Single substitutions in a minibinder against a MerR family regulator from Amycolatopsis

Target, a MerR family transcriptional regulator: MTLLDIAEVAEKSGLAPSALRFYEKRGLLEPAGRNGLRRLYHPDVLRRLDLVACARGAGFTIAEIARFLVATPSDAALRERMAEKAAELEETIDRLNRMRESLRHAATCDHVPLVECPDFKQAITATEAGHGR

Starting minibinder, 93 residues: SKIEEELEKLADKYLQLVQDHTEKVIAKVRKKYPEGSLPRRKTIRAVDEVTDKYSFAMYAVEYEAARKQDVKGGERKLEKLFEEFKKEANALL

Predicted structure:
């Protein structure tokens, strides 16, 4: 197993080296060692960074991600937050599905301009208005 | 290099200042709202989002300043970001 330095991790992960130091300070990463003053990491750090990127994409803050990386099943507050986020994501998925259907319709629709298509406008309005839910 | 080391120390200093102030704001939020309440949870999340926004901006400044070998310019930008952070974070109270 060959350790990676911070520049190699940055290149492979797409994160700036300063962002990696930030993640390390917040407990999201741990170095595997040092070569002089340079930090070295196990290649498994890339899998950890993928997890962090996924969680950030889902809308979790770095503070939430740091807690969840060390959480046990006994952390009821964090588990409730995870369930809350899952429900929020379900609503987002439903909205995106309706938008996808509107765009699919607009691709074959004759309205001019296309944004005047009733199905397209209805999907936008439904997403914004929340349909009594 | 000495310039990179100095910039790293500056960035770490400002990150700590951001964390210290974030803790103060969160403490005030906890006094204002009952435990478990929706306003408390939403406000703490908003504070954390502001903290994340400015922390990443500060590390971007460090990176740019190191590339330019410009310690003084980097320091001025970090200080400006910290003042903006405090303003935005305090506005959530």

The site is mostly helical. Target residues Ala19, Phe22, Tyr23 and Ile62 form a nonpolar patch, with Thr61 in an adjoining loop and basic residues such as Arg21, Lys25 and Arg26 nearby. The starting binder meets this surface mainly through helix 2. All structures and outcomes here are computed, and each verdict rests on a predicted interface instead of an experiment. Each design adds one substitution to the reference, the best design up to that point, and is compared with it.

The first design changes binder glutamate 62 to arginine in helix 2, replacing a residue that forms a salt bridge with target Arg21. The result is a predicted loss. The complex cannot be modelled with confidence, although repulsion between the new arginine and target Arg21 is a plausible cause.

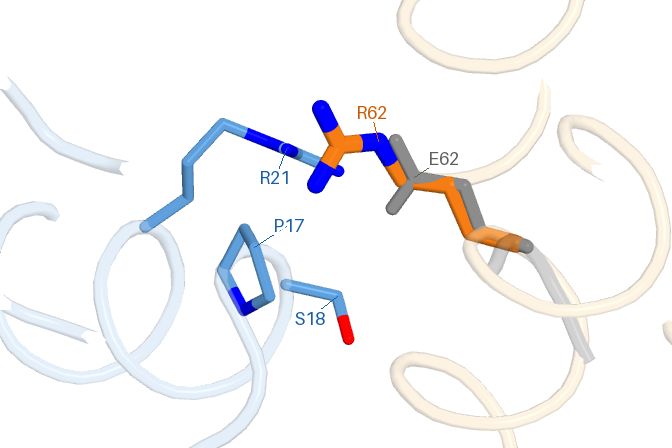
Glutamate 62 to arginine, laid onto the reference pose, with the old side chain in gray, the new one in orange and target Pro17, Ser18 and Arg21 in blue. Throughout, dashed lines are the polar contacts of just the one model drawn; the description keeps to bonds found in a majority of the models.

Changing serine 55 to methionine lengthens a small helix 2 residue that lies against target Phe22. This design is a poorer predicted binder. Its placement on the target is uncertain, but the space beside the aromatic ring may be too tight for methionine.

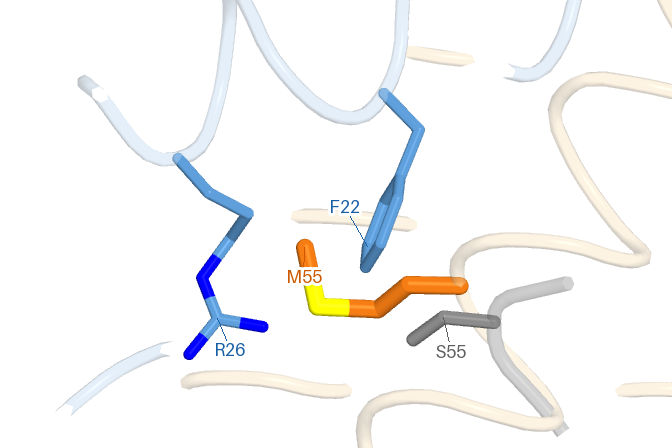
Serine 55 to methionine, with target Phe22 and Arg26.

Binder Phe56, also in helix 2, nestles among target Ala19, Phe22, Tyr23, Arg56 and Ile62. The substitution of phenylalanine 56 to tyrosine is predicted to be deleterious. No reliable contacts can be assigned to the tyrosine. It differs only by a hydroxyl, which may be costly to bury in these largely nonpolar surroundings.

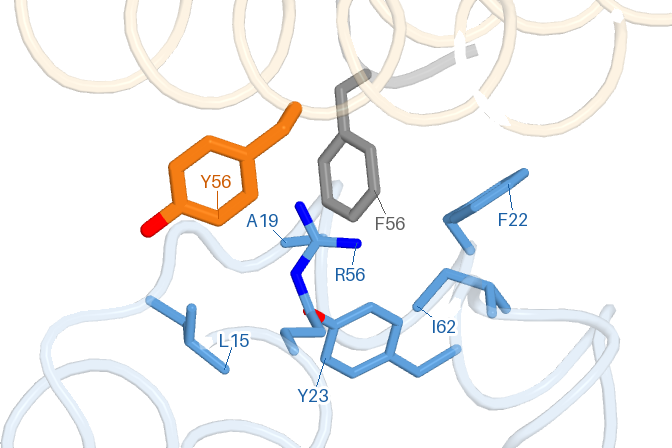
Phenylalanine 56 to tyrosine, among target Leu15, Ala19, Phe22, Tyr23, Arg56 and Ile62.

Farther along helix 2, tyrosine 63 to glutamate replaces a ring that rests on target Pro17. The design shows a large predicted gain and becomes the reference. Binder Glu63 lies against target Ala16, a small shift that does not by itself explain the gain. An acid may suit the nearby basic surface, or removing the bulky ring may let the helix settle better.

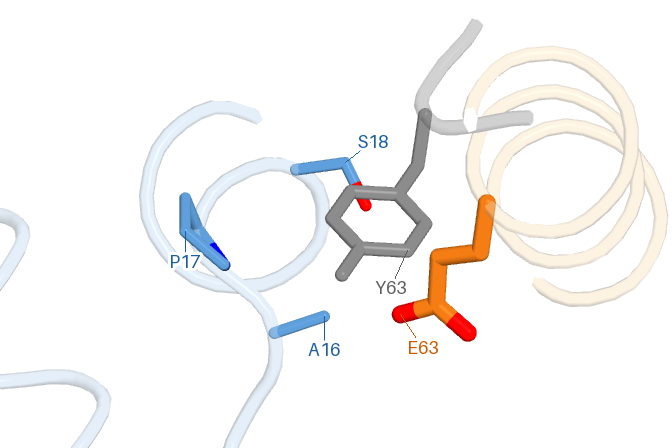
Tyrosine 63 to glutamate, beside target Ala16, Pro17 and Ser18.

Binder Asp48 in helix 2 touches Thr61 in the target loop. Extending aspartate 48 to glutamate is predicted to be neutral, so the aspartate stays. The longer side chain hydrogen bonds to target Thr61, touches Ala63 and forms a salt bridge with Arg67. However, it also approaches the like charge of target Glu64, and binder Gln16 loses a hydrogen bond to target Lys25. These costs may cancel the added interactions.

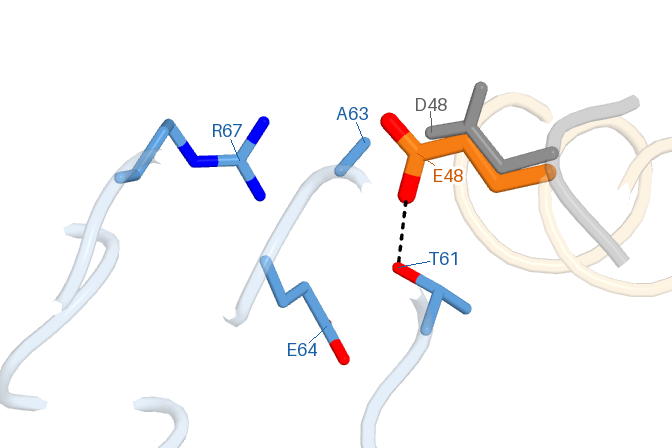
Aspartate 48 to glutamate, with target Thr61, Ala63, Glu64 and Arg67.

The substitution of arginine 45 to tyrosine alters a helix 2 residue that pairs with target Glu64 while lying against the similarly charged target Arg81. This design scores far below the reference and yields no dependable binding geometry. The arginine's reach toward acidic target residues probably outweighs the cost of its positive neighbor, and a rigid ring may also fit poorly here.

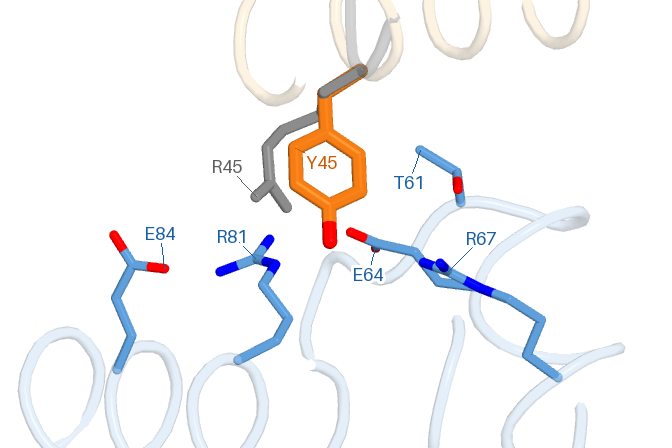
Arginine 45 to tyrosine, overlaid on the reference pose with target Thr61, Glu64, Arg67, Arg81 and Glu84.

In helix 1, binder Glu8 rests against target Arg21 and forms a salt bridge with it. Changing glutamate 8 to tyrosine brings a large predicted loss. The arrangement of the two chains becomes uncertain, so the effect of a bulky ring cannot be separated from that of the missing charge in this design.

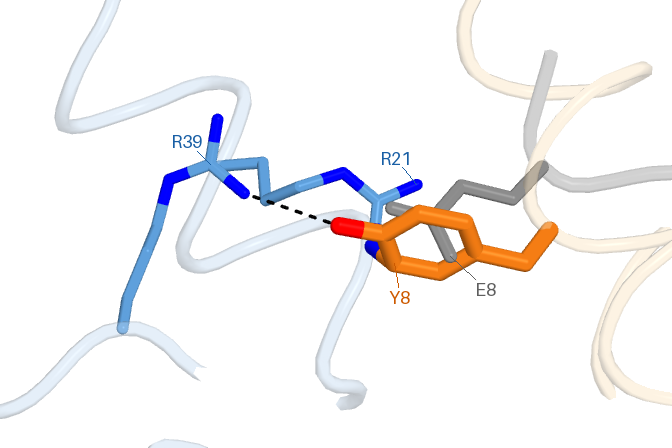
Glutamate 8 to tyrosine, near target Arg21 and Arg39.

With phenylalanine 56 to glutamine, a polar amide replaces the ring that contacts target Phe22, Tyr23, Arg56 and Ile62 in the current reference. The design is predicted to bind much more weakly. No trustworthy model of the complex emerges, but glutamine would be expected to fill less of the nonpolar patch and to bring polar atoms that need partners.

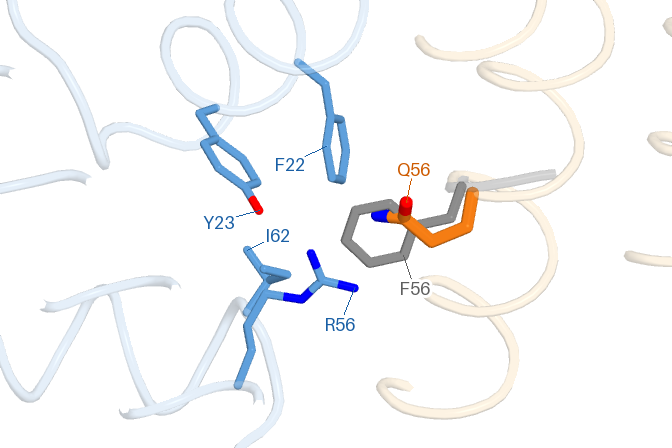
Phenylalanine 56 to glutamine, placed on the reference pose among target Phe22, Tyr23, Arg56 and Ile62.

Changing glutamate 62 to glutamine keeps the shape of the side chain paired with target Arg21 while removing its charge. A large predicted loss follows. The salt bridge becomes a hydrogen bond, binder Gln16 loses its hydrogen bond to target Lys25, and binder Tyr59 parts from target Ala19. The loss may reflect these changes together, so it cannot be assigned to charge alone.

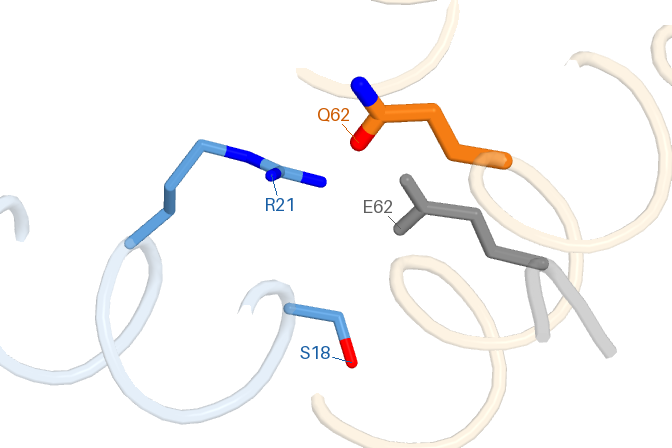
Glutamate 62 to glutamine, with target Ser18 and Arg21.

Phenylalanine 56 to tyrosine is next made in the reference carrying Glu63, where the original ring sits against target Phe22, Tyr23, Arg56 and Ile62. The design is a far poorer predicted binder, and its contacts cannot be established. Agreement across both backgrounds supports the inference that this patch has little room or no partner for the hydroxyl.

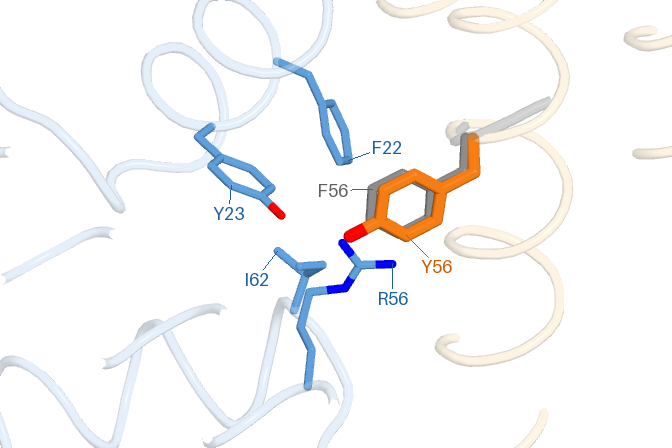
Phenylalanine 56 to tyrosine, superimposed on the reference pose with target Phe22, Tyr23, Arg56 and Ile62.

One helical turn away, binder Tyr59 contacts target Ser18 and Ala19. The substitution of tyrosine 59 to leucine is predicted to be beneficial and joins Glu63 in the reference. Leucine touches target Ser18 and Phe22, suggesting that a compact nonpolar side chain fits well beside the target ring. Elsewhere, binder Gln19 gains a hydrogen bond to target Arg26, while binder Asp52 loses its salt bridge to that arginine and binder Gln16 loses its bond to target Lys25. A broader adjustment of the interface may therefore contribute.

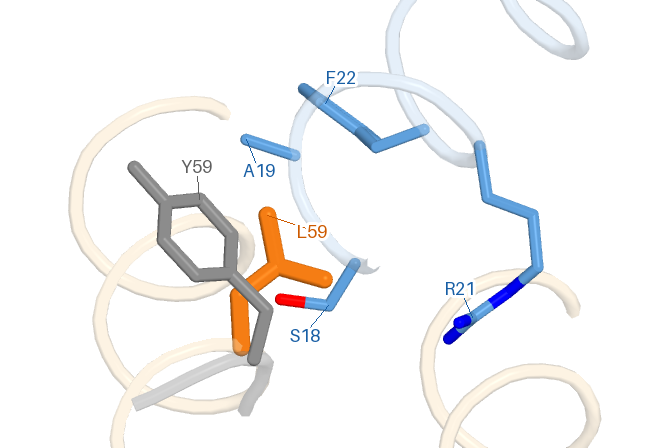
Tyrosine 59 to leucine, with target Ser18, Ala19, Arg21 and Phe22.

Aspartate 48 to valine puts a branched, nonpolar residue where the binder acid meets target Thr61. The design scores far below the reference, with no well-defined complex. Since glutamate is tolerated in an earlier background, the negative charge may matter here. Valine also branches close to the backbone, which tends to be unfavorable in a helix.

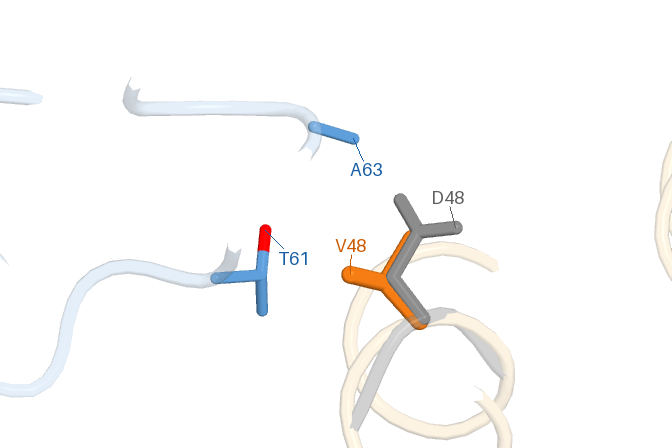
Aspartate 48 to valine, laid onto the reference pose beside target Thr61 and Ala63.

At the same contact with target Thr61, aspartate 48 to threonine introduces a small side chain bearing a hydroxyl. It is predicted to be strongly deleterious, and the binder's position is again unresolved. Polarity alone appears insufficient. Threonine shares both valine's branching and its lack of charge, so either feature could be responsible.

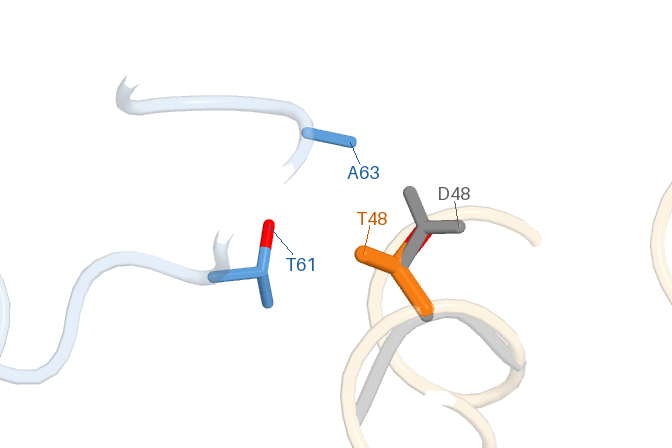
Aspartate 48 to threonine, overlaid on the reference pose with target Thr61 and Ala63.

Binder Gln19 in helix 1 lies along target Arg26 and hydrogen bonds to it. Changing glutamine 19 to phenylalanine leaves predicted binding about the same, and the reference stands. The ring contacts target Phe22, Lys25 and Arg26, and binder Asp52 regains its salt bridge with target Arg26, while binder Glu63 leaves target Ala16. Wider packing seems to compensate for the missing hydrogen bond without any net benefit.

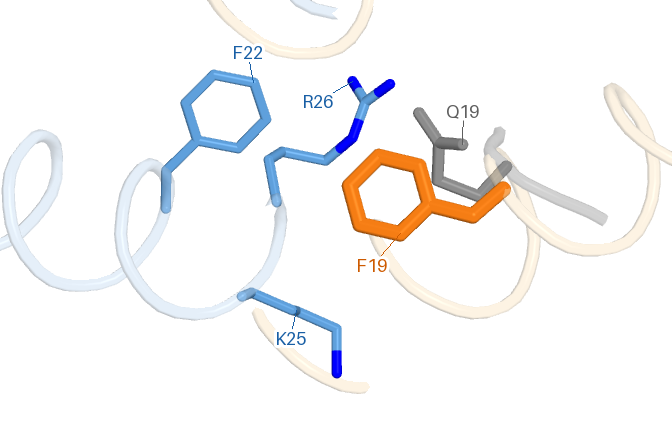
Glutamine 19 to phenylalanine, with target Phe22, Lys25 and Arg26.

The substitution of glutamate 62 to methionine exchanges the acid paired with target Arg21 for a flexible, nonpolar chain. This design scores level with the reference and is not carried forward. Methionine makes no persistent target contact. Binder Arg45 gains a salt bridge with target Glu84, while binder Asp12 loses its packing against target Arg21 and binder Glu63 its hydrogen bond to target Ser18. The salt bridge at binder position 62 thus appears dispensable in this design. The contacts do not clearly explain why methionine is tolerated when glutamine and arginine are not, though those designs lack Leu59.

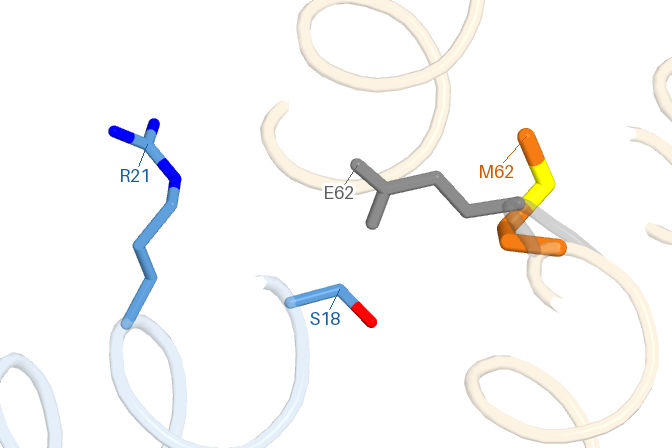
Glutamate 62 to methionine, near target Ser18 and Arg21.

Alanine 11 to threonine enlarges a helix 1 residue that only grazes target Arg21. The substitution is predicted to be neutral, and alanine is retained. Threonine makes the same glancing contact, suggesting that this position is too peripheral for a modest change to matter.

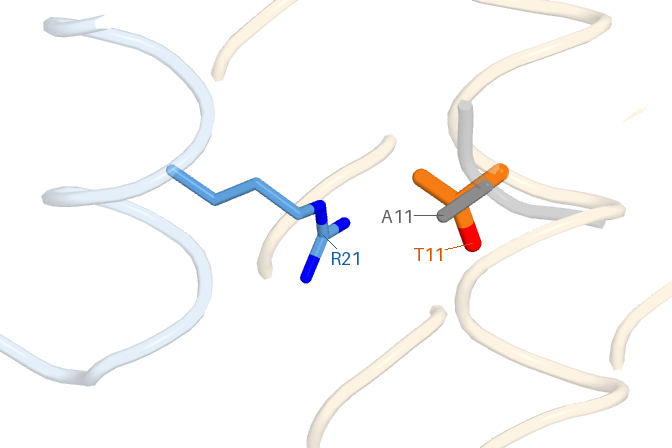
Alanine 11 to threonine, with target Arg21.

Binder Gln16, in helix 1, has no consistent target partner in the current reference. With glutamine 16 to aspartate, the design is predicted to bind more tightly and becomes the reference. The aspartate forms a salt bridge with target Lys25, although binder Glu63 no longer touches target Ala16. The likely benefit is a charge pair that ties helix 1 to the basic edge of the site.

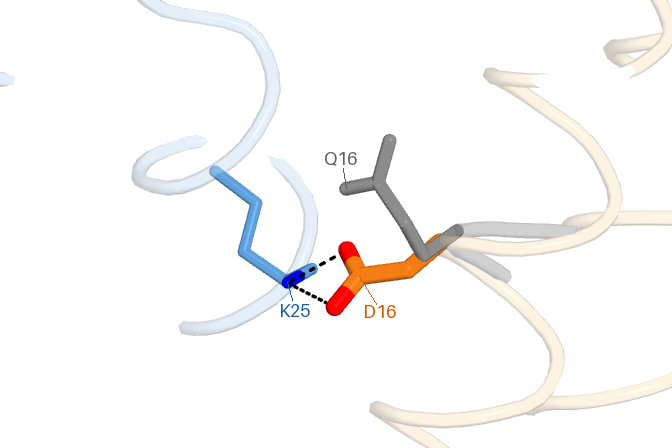
Glutamine 16 to aspartate, with target Lys25.

Glutamate 8 to glutamine removes the charge from a binder residue that now lies against target Arg21 without a salt bridge. There is no appreciable predicted change, so the reference keeps glutamate. Glutamine preserves the contact. Taken with the tyrosine result, this suggests that a slim, flexible shape matters more here than charge, although the backgrounds differ.

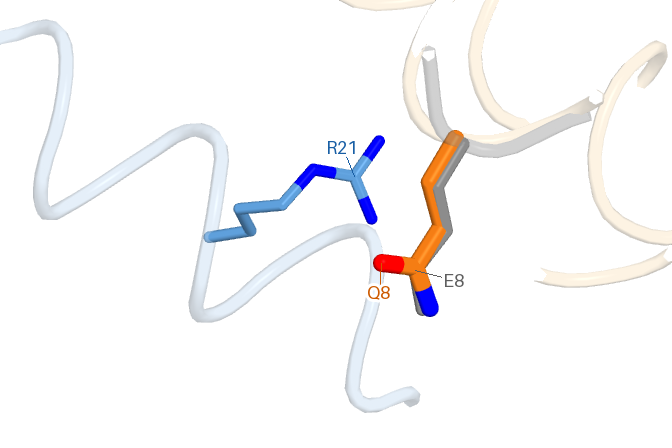
Glutamate 8 to glutamine, beside target Arg21.

Changing aspartate 12 to alanine shortens a helix 1 side chain that both touches target Arg21 and forms a salt bridge with it. The design scores below the reference and is set aside. Alanine has no lasting target contact, and the links from binder Glu62 to target Arg21 and from binder Glu63 to target Ser18 also disappear. Binder Glu62 instead hydrogen bonds to target Ser18, and binder Leu59 reaches target Ala19. These additions apparently fail to make up for the lost charge pairing.

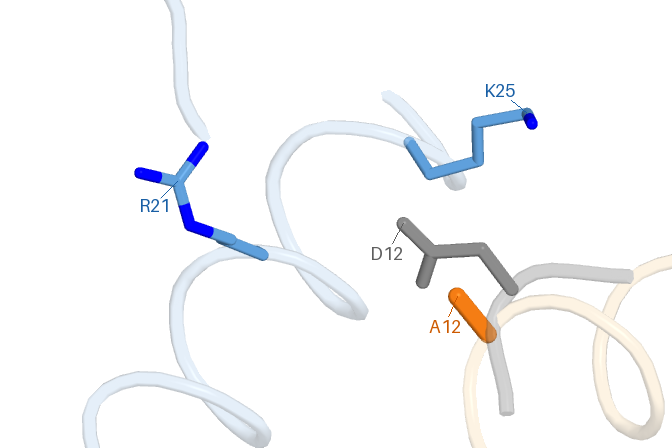
Aspartate 12 to alanine, with target Arg21 and Lys25.

The best design overall combines tyrosine 63 to glutamate, tyrosine 59 to leucine and glutamine 16 to aspartate. It is a far better predicted binder than the starting design, and its interface is modelled with confidence.

Final sequence: SKIEEELEKLADKYLDLVQDHTEKVIAKVRKKYPEGSLPRRKTIRAVDEVTDKYSFAMLAVEEEAARKQDVKGGERKLEKLFEEFKKEANALL

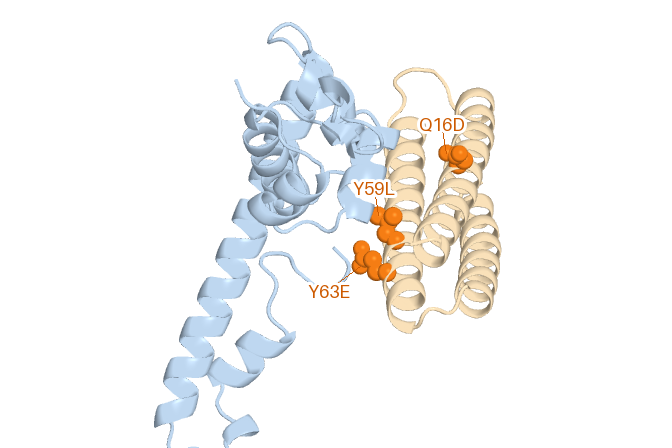
The whole final complex, with the target in pale blue, the binder in pale orange and side chains that differ from the start as orange spheres.

For this target, the predictions favor a closely fitted nonpolar center on helix 2. Binder Phe56 occupies the patch around target Phe22, Tyr23 and Ile62, supported by a compact leucine at position 59 and a small serine at 55. Around that center they favor acidic binder residues: Asp12 facing target Arg21, Asp16 facing target Lys25, Glu63 near target Ser18, and aspartate or glutamate at position 48 beside target Thr61. They also favor keeping binder Arg45 within reach of target Glu64 or Glu84. Glutamate suits binder position 62, although methionine is tolerated in a design carrying Leu59.

The binder substitutions to avoid, by these predictions, are tyrosine or glutamine at 56, methionine at 55, valine or threonine at 48, tyrosine at 8 or 45, alanine at 12, and arginine or glutamine at 62. Binder positions 11 and 19 allow some variation, but extra contacts alone do not ensure a predicted gain. The favored binder keeps the nonpolar center snug and meets the target's basic rim with well-placed acids.